User: The target is an SGNH hydrolase-type esterase domain-containing protein from Bacteroidales, and the binder is an 87-residue minibinder.

Target: MKHLFFALLYFFATVATAQTLSEYPDFERYQKDNERIIQNKTYPKVIFIGNSITDGWASKRPVFFTGHQFLGRGISGQTSPQLLLRFQKDVIDLKPKAVVINIGTNDIAENTGKYSIEYTVSNIKSMVELAKSHKIKVYLSSVLPVDVYPWRKDITDAVKQIYELNVRIRQLAKAKHVHYIDYFSEMSKENGGMIDEYTYDGVHPTDKGYEVMEKIVLSAIK

Starting design: SLSLKEVFEVLKALKELFKAFKDELDEDEKQAFFKVFKQFVKIFRRAKRRENTEESEELKKKLKEEIKEVFGDNPEQEEELISELEI

Computed backbone of the complex, before any changes:
């Protein structure tokens, strides 16, 4: 009896592995919209690329994006190496004047493996170099404040890791002569987590959280 | 690649597989099942983002009910799966 259970579980595990590998960068997520933009030559002014914070921003607040010729290219759960893999298709090929990059929180949460600050910074640096080589302005944003990741409560040093990563992102922006956007300072509370009104789970912004981010980014982009 | 509806049917099949054998499984075996189920919850989340419709919202509600049905006796695992689904 248990042999049948494990035979079937192994089969499902194999299917899950194959599907997950085929979706690692998730090229399909924006493929049709990218083709439409390229065919119609409706290139955006600014692309926002990132993870669930960017993904949710575009879905919850579409008027902010359409009203400024901004385009959202966030994919929930993604880490810096996954962003780098799709950077050509989801940013470069769409010929924006600028890109805003918000990435690193899922690296710290270990969504795709053990966290390495050097690896995360290296991936962000590569995206900066790619964007600059195509004359795209770069805005590097801070990782938002997080005290506890609800899906990885075993990570007890998220506040420290986010602070250290944000120091490195700011240093990279200075070294590469690109812009830094500081969401963190306006959104953090004393313990290093996000102000309660700006998040519903300690990680993801509410509408009020996104309104603060919009004010900050518009001031930086003009 | 699997459609959102196909992934949901896999999750239903995994639920039925667990129900059929749960009294024979030890903790390590239940953990192995949890890991596989979690991988399909991740796949579901990604597929839903590509098929964002009223039907996809209904399937998400049904998946939350299945998670509670299978993992309701383990609040940490239930919460982990719900958090994964909401990423």
């Amino acid at each position: 009896m248990k042999h049948l259970f494990f035979a079937l579980l192994y089969f499902f595990a194999t299917v899950a592995t194959a599907q997950t590998l085929s979706e690692y960068p998730d090229f399909e997520r924006y493929q049709k919209d990218n083709e439409r933009i390229i065919q119609n030559k409706t290139y955006p002014k600014v692309i926002f690329i990132g993870n669930s914070i960017t993904d949710g921003w575009a879905s919850k607040r579409p008027v902010f994006f359409t009203g400024h010729q901004f385009l959202g290219r966030g994919i929930s759960g993604q880490t810096s190496p996954q962003l780098l893999l799709r950077f050509q298709k989801d940013v470069i090929d769409l010929k924006p004047k600028a890109v805003v990059i918000n990435i690193g929180t899922n690296d710290i949460a270990e969504n795709t493996g053990k966290y390495s600050i050097e690896y995360t910074v290296s991936n962000i640096k590569s995206m900066v170099e790619l964007a600059k080589s195509h004359k795209i302005k770069v805005y590097l944003s801070s990782v938002l404040p997080v005290d506890v990741y609800p899906w990885r409560k075993d990570i007890t040093d998220a506040v420290k890791q986010i602070y250290e990563l944000n120091v490195r992102i700011r240093q990279l922006a200075k070294a590469k002569h690109v812009h830094y956007i500081d969401y963190f300072s306006e959104m953090s509370k004393e313990n290093g987590g996000m102000i309660d009104e700006y998040t519903y789970d300690g990680v993801h912004p509410t509408d009020k959280g996104y309104e603060v981010m919009e004010k900050i980014v518009l001031s930086a982009i003009k | 690649s699997l459609s959102l509806k196909e992934v949901f049917e896999v999750l239903k099949a995994l639920k039925e597989l667990f129900k059929a054998f749960k009294d024979e499984l030890d903790e390590d075996e239940k953990q192995a099942f949890f890991k596989v189920f979690k991988q399909f919850v991740k796949i579901f989340r990604r597929a839903k983002r590509r098929e964002n419709t009223e039907e996809s919202e209904e399937l998400k509600k049904k998946l939350k009910e299945e998670i509670k049905e299978v993992f309701g006796d383990n609040p940490e695992q239930e919460e982990e799966l719900i958090s994964e689904l909401e990423i």

How does the binder sit?

Advisor: Its first two helices lay hydrophobic side chains against the target's N-terminal helix, around F5, L9, F12 and A16. Further along helix 2, binder arginines meet target E23, D26 and D55, while the binder's C-terminal end rests against target loop residues S76, P150 and W151. All structures and outcomes here come from a prediction model and its scoring of the interface, with nothing measured in a lab.

User: What does A to I at position 32 of the binder do?

Advisor: Predicted binding is unchanged, so the starting design remains the current lead. This helix 2 alanine only grazes target L9, and isoleucine reaches toward F6 as well without settling against either.

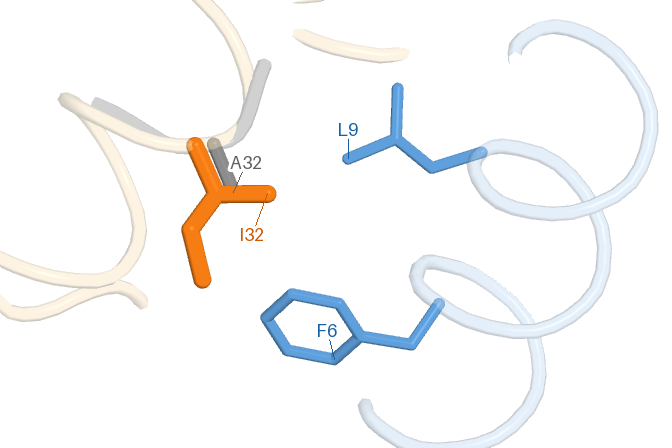
A to I at position 32, with the old side chain gray, the new one orange, and target F6 and L9 blue. Throughout, dashed lines are the polar contacts of just the one model drawn; the text follows the consensus of the predictions, so the two can differ.

User: And L to F at position 14?

Advisor: Computed binding stays level, and the swap is not kept. Both side chains rest on target F12 from helix 1, so the ring appears to add little.

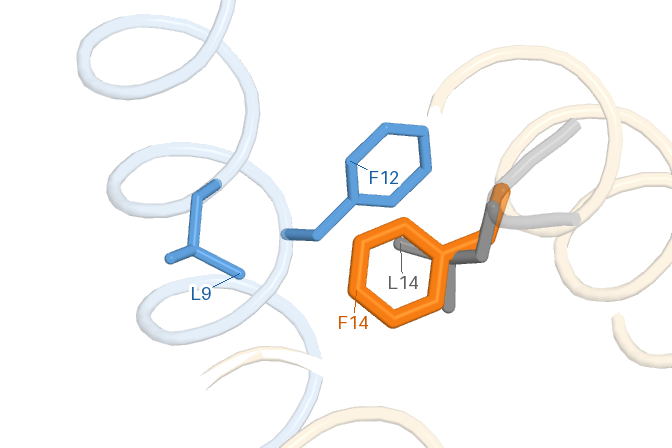
L to F at position 14, beside target L9 and F12.

User: What about I to T at position 43?

Advisor: Computed binding goes down sharply. Isoleucine in helix 2 lies against target A16 and Q19. Smaller, polar threonine may cover that surface poorly, but the variant cannot be placed reliably, so its contacts are unknown.

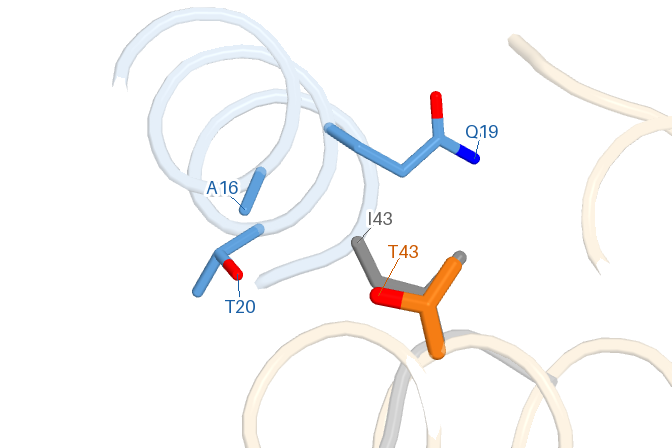
I to T at position 43, with target A16, Q19 and T20.

User: How does S to A at position 83 fare?

Advisor: It is predicted to bind much more tightly and becomes the current lead. Both residues sit against target P150 and W151, so no new contact explains the gain. Alanine plausibly suits those rings better than a hydroxyl does, and may also steady helix 4.

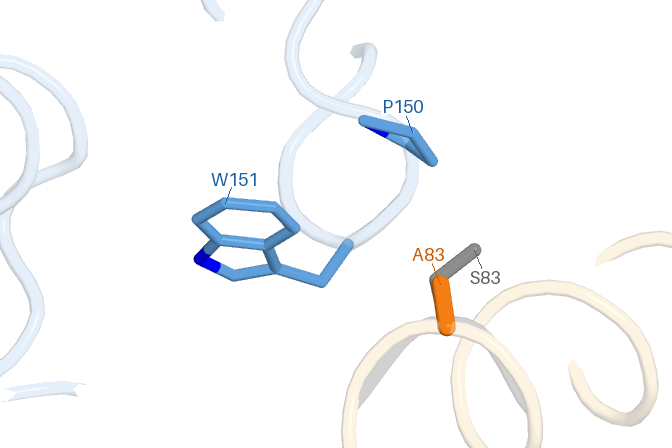
S to A at position 83, beside target P150 and W151.

User: Next is L to M at position 2.

Advisor: Predicted binding is improved, and the swap is carried forward. Methionine in the binder's opening loop still leans on target Q19, though the backbone hydrogen bond is lost. Binder S1 gains a hydrogen bond to target E28, and binder R46 settles against target E23, so the benefit may be indirect.

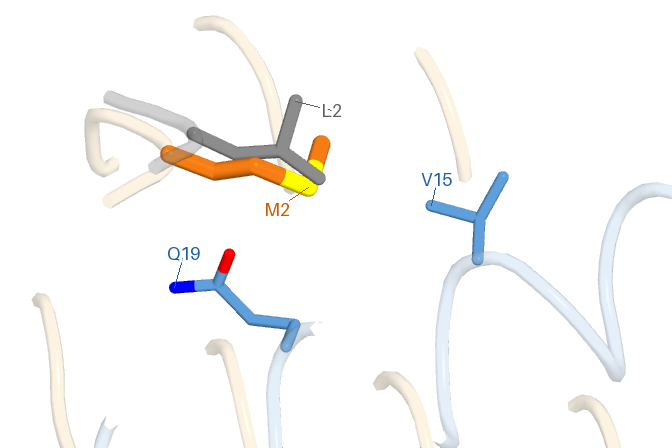
L to M at position 2, with target V15 and Q19.

User: What happens with I to Q at position 87?

Advisor: This is expected to reduce affinity greatly. The terminal isoleucine nestles against target S76 and W151. Glutamine still touches W151 and adds a hydrogen bond to target N111, but loses the S76 packing and a backbone hydrogen bond to target H204. The site seems to prefer a nonpolar side chain.

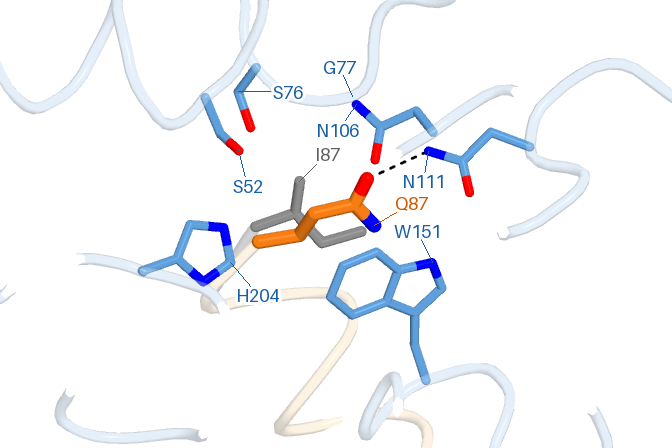
I to Q at position 87, among target residues including S76, N111, W151 and H204.

User: And E to K at position 16?

Advisor: The score is about the same, and the current lead stands. Neither residue at this helix 1 position holds a contact with the target, which probably explains why reversing the charge matters little.

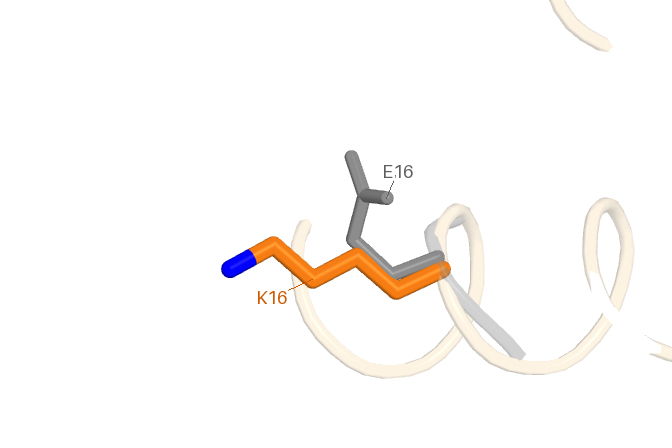
E to K at position 16, with no target residue near enough to draw.

User: What about E to L at position 86?

Advisor: The variant is predicted to bind more weakly. Glutamate in helix 4 only brushes target H204, and leucine merely skims Y200 and H204. Binder R45 replaces R49 in bonding to target S76, and binder R50 leaves target E28. Leucine may disturb the fit without burying itself usefully.

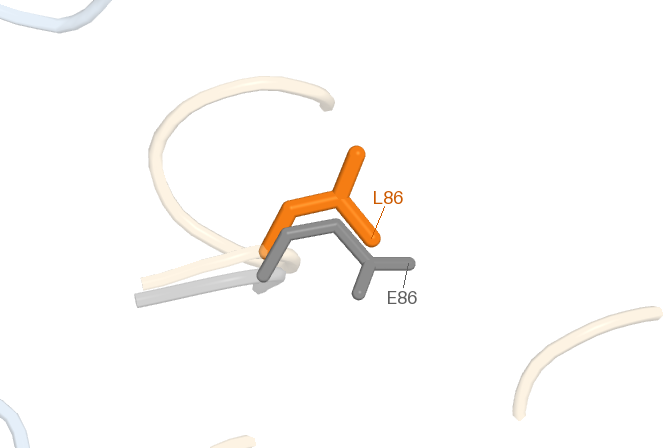
E to L at position 86, with no target residue in drawing range.

User: This step combines L to K at position 25, F to L at position 33, R to K at position 45 and R to P at position 46.

Advisor: It is far inferior by the score. In the current lead, binder L25 and F33 cover target F5, R45 grazes target S76 and G77, and R46 bonds to target T20 and E23. The variant has no dependable placement. Proline could distort helix 2, and lysine puts charge by a hydrophobic patch, but no swap can be singled out.

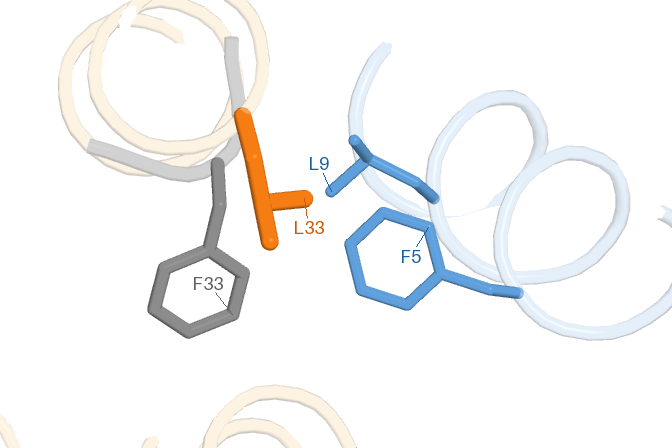
F to L at position 33 near target F5 and L9, with the variant laid onto the earlier design's pose.

User: How about S to I at position 1, F to A at position 40, R to Y at position 46 and R to Y at position 49?

Advisor: Predicted binding is greatly reduced. Position 1 loses its hydrogen bond to target E28, alanine gives up target F12, V15 and A16, and the tyrosines forfeit salt bridges to target E23 and D55. New hydrogen bonds from binder K38 and K42 apparently cannot offset the combined losses.

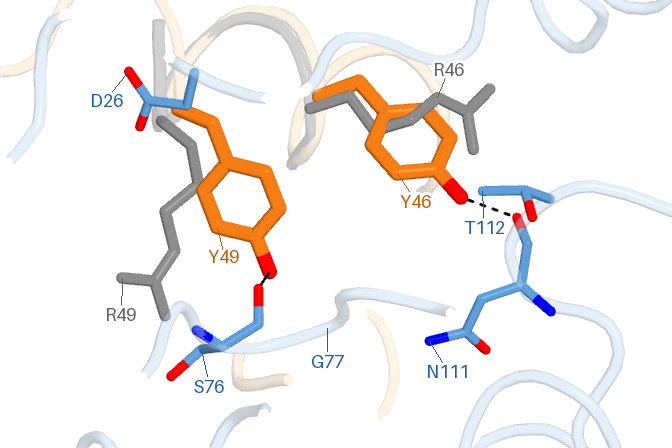
R to Y at positions 46 and 49 near target D26, S76 and N111, with the old binder laid onto the new pose.

User: What does L to I at position 14 do?

Advisor: It leaves computed binding about where it was and is not kept. Isoleucine meets target F12 just as leucine and phenylalanine do, suggesting that several hydrophobic shapes fit here.

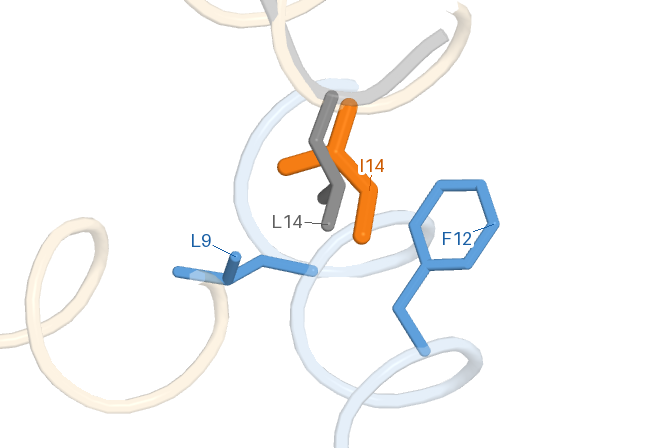
L to I at position 14, beside target L9 and F12.

User: And F to L at position 40?

Advisor: Computed binding goes down steeply. From helix 2, phenylalanine spans target F12, V15 and A16, whereas leucine keeps only A16. Being hydrophobic seems insufficient without the reach.

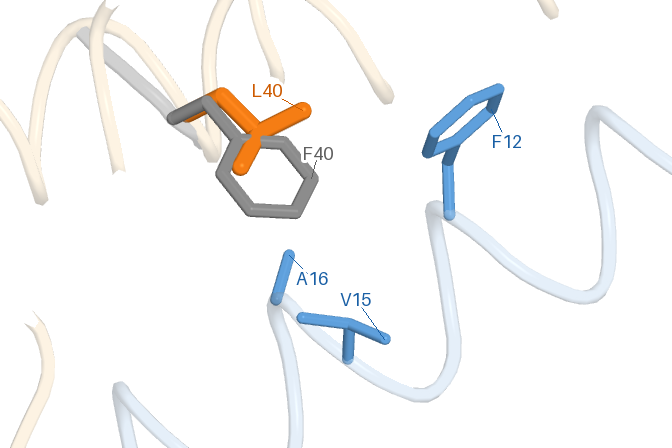
F to L at position 40, with target F12, V15 and A16.

User: What about R to Q at position 46?

Advisor: This swap is expected to reduce affinity. Arginine forms a salt bridge with target E23 and a hydrogen bond to T20. Glutamine hydrogen-bonds to E23 and touches target D26, but neutral contacts probably cannot replace the charge pairing.

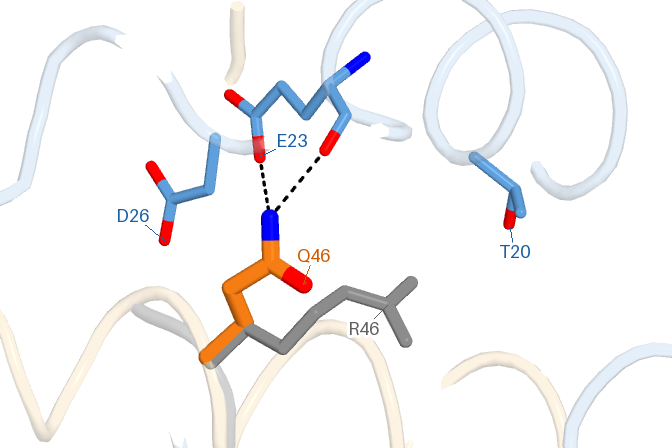
R to Q at position 46, with target T20, E23 and D26.

User: The next step has V to M at position 10, L to F at position 14, R to K at position 49 and E to K at position 58.

Advisor: Computed binding goes up, making this the current lead. Binder M10 extends from target F12 to V15, F14 covers target L9 as well as F12, and binder A13 and L17 also close onto F12. K49 keeps the hydrogen bond to target S76 but loses the D55 salt bridge, while position 58 in helix 3 stays off the interface. Fuller packing along helix 1 is a plausible cause, though no single swap can take credit, and F14 alone made no difference earlier.

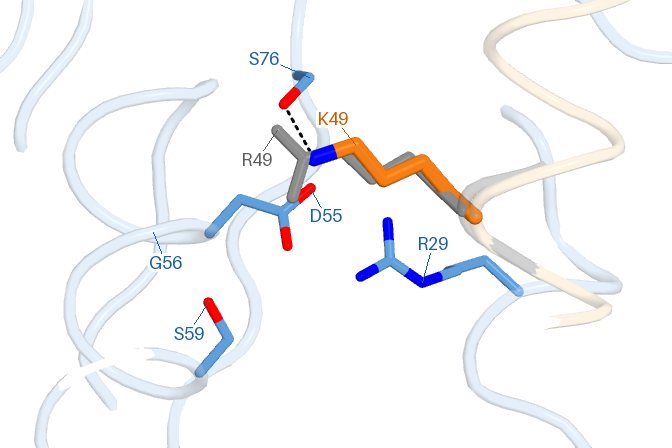
R to K at position 49, with target residues including R29, D55 and S76.

User: What of F to Y at position 21, E to D at position 29, R to L at position 50 and E to D at position 84?

Advisor: The combination is inferior by the score. Binder L50 loses arginine's salt bridges to target E23 and D26, and Y21 no longer covers target M1. D29 preserves the bridge to target K2, and position 84 still only grazes target W151. The lost charge pairs may matter most, but that is not isolated.

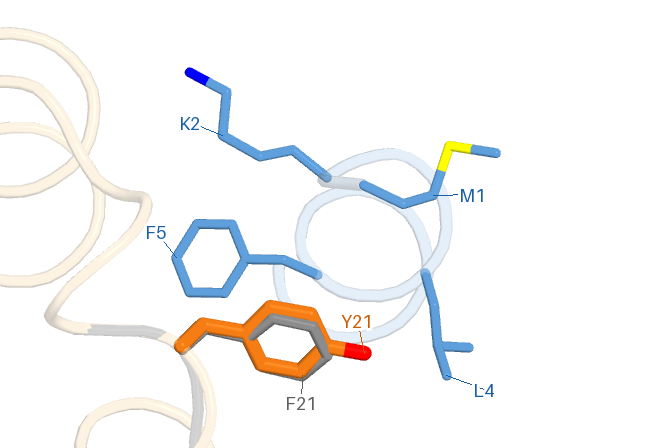
F to Y at position 21, beside target M1, K2, L4 and F5.

User: And A to L at position 13, E to Q at position 29, F to I at position 40 and R to N at position 45?

Advisor: This design is predicted to bind far more weakly. Binder L13 stays on target F12, but Q29 loses the salt bridge to target K2, I40 hardly reaches target F12 and A16, and N45 drops a faint contact with target S76 and G77. The poorer packing at position 40 echoes the leucine result, though the other swaps may contribute.

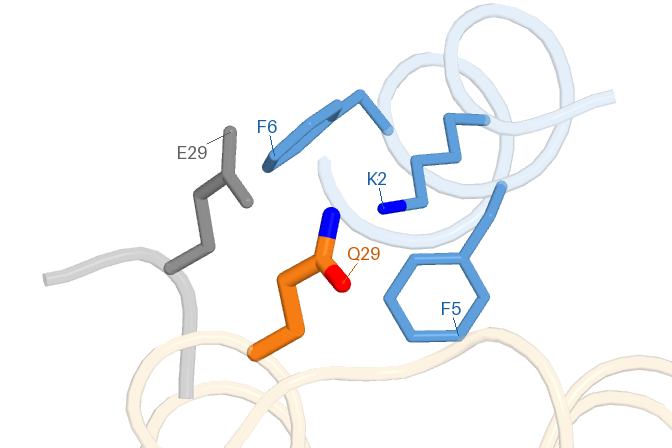
E to Q at position 29, with target K2, F5 and F6.

User: How does R to K at position 46 fare?

Advisor: Predicted binding is sharply reduced. Lysine keeps the charge and still lies against target E23, yet the salt bridge disappears. Arginine's reach and broad charged tip probably matter, although the contacts do not explain why this drop is so large.

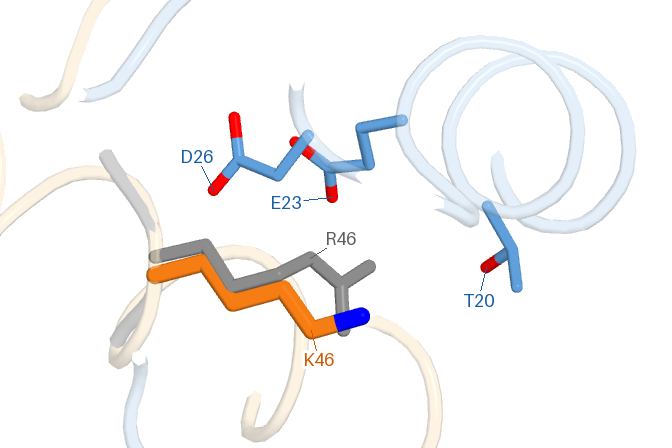
R to K at position 46, with target T20, E23 and D26.

User: What about F to M at position 40?

Advisor: Predicted binding is essentially unchanged, so phenylalanine stays. Methionine lets go of target V15 and A16 but holds F12. Leucine, isoleucine and alanine all lose that packing, suggesting that F12 is the important partner, though those designs also differ elsewhere.

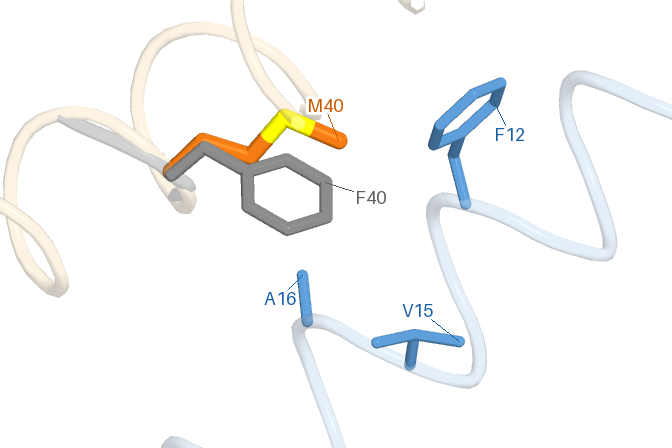
F to M at position 40, with target F12, V15 and A16.

User: Which design comes out best, and what does this target want?

Advisor: The best by prediction is: SMSLKEVFEMLKAFKELFKAFKDELDEDEKQAFFKVFKQFVKIFRRAKKRENTEESEKLKKKLKEEIKEVFGDNPEQEEELIAELEI

It is far superior to the start by the score. It carries S to A at position 83, L to M at position 2, and the jointly introduced M10, F14, K49 and K58.

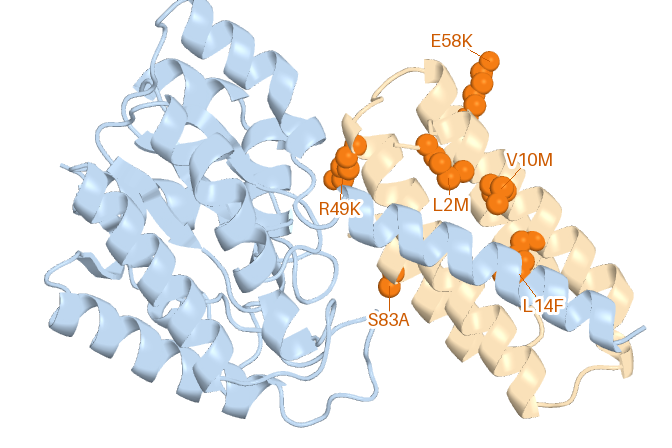
The whole final complex, with the target pale blue, the binder pale orange and side chains that differ from the start as orange spheres.

The predictions favor a continuous hydrophobic face against the target's N-terminal helix. Binder positions 10, 14, 17, 36 and 40 surround target F12, while F21 and L25 cover target F5. Position 14 accepts several nonpolar shapes, position 40 does best with the reach of phenylalanine or methionine, and position 43 prefers isoleucine to threonine.

At the target's acidic E23 and D26, they favor arginine at binder position 46 and, less certainly, at 50. Near target W151, they favor alanine at 83 and isoleucine at 87. They argue against the polar alternatives tried at 43, 83 and 87, leucine at 40 or 86, and replacing R46, even with lysine.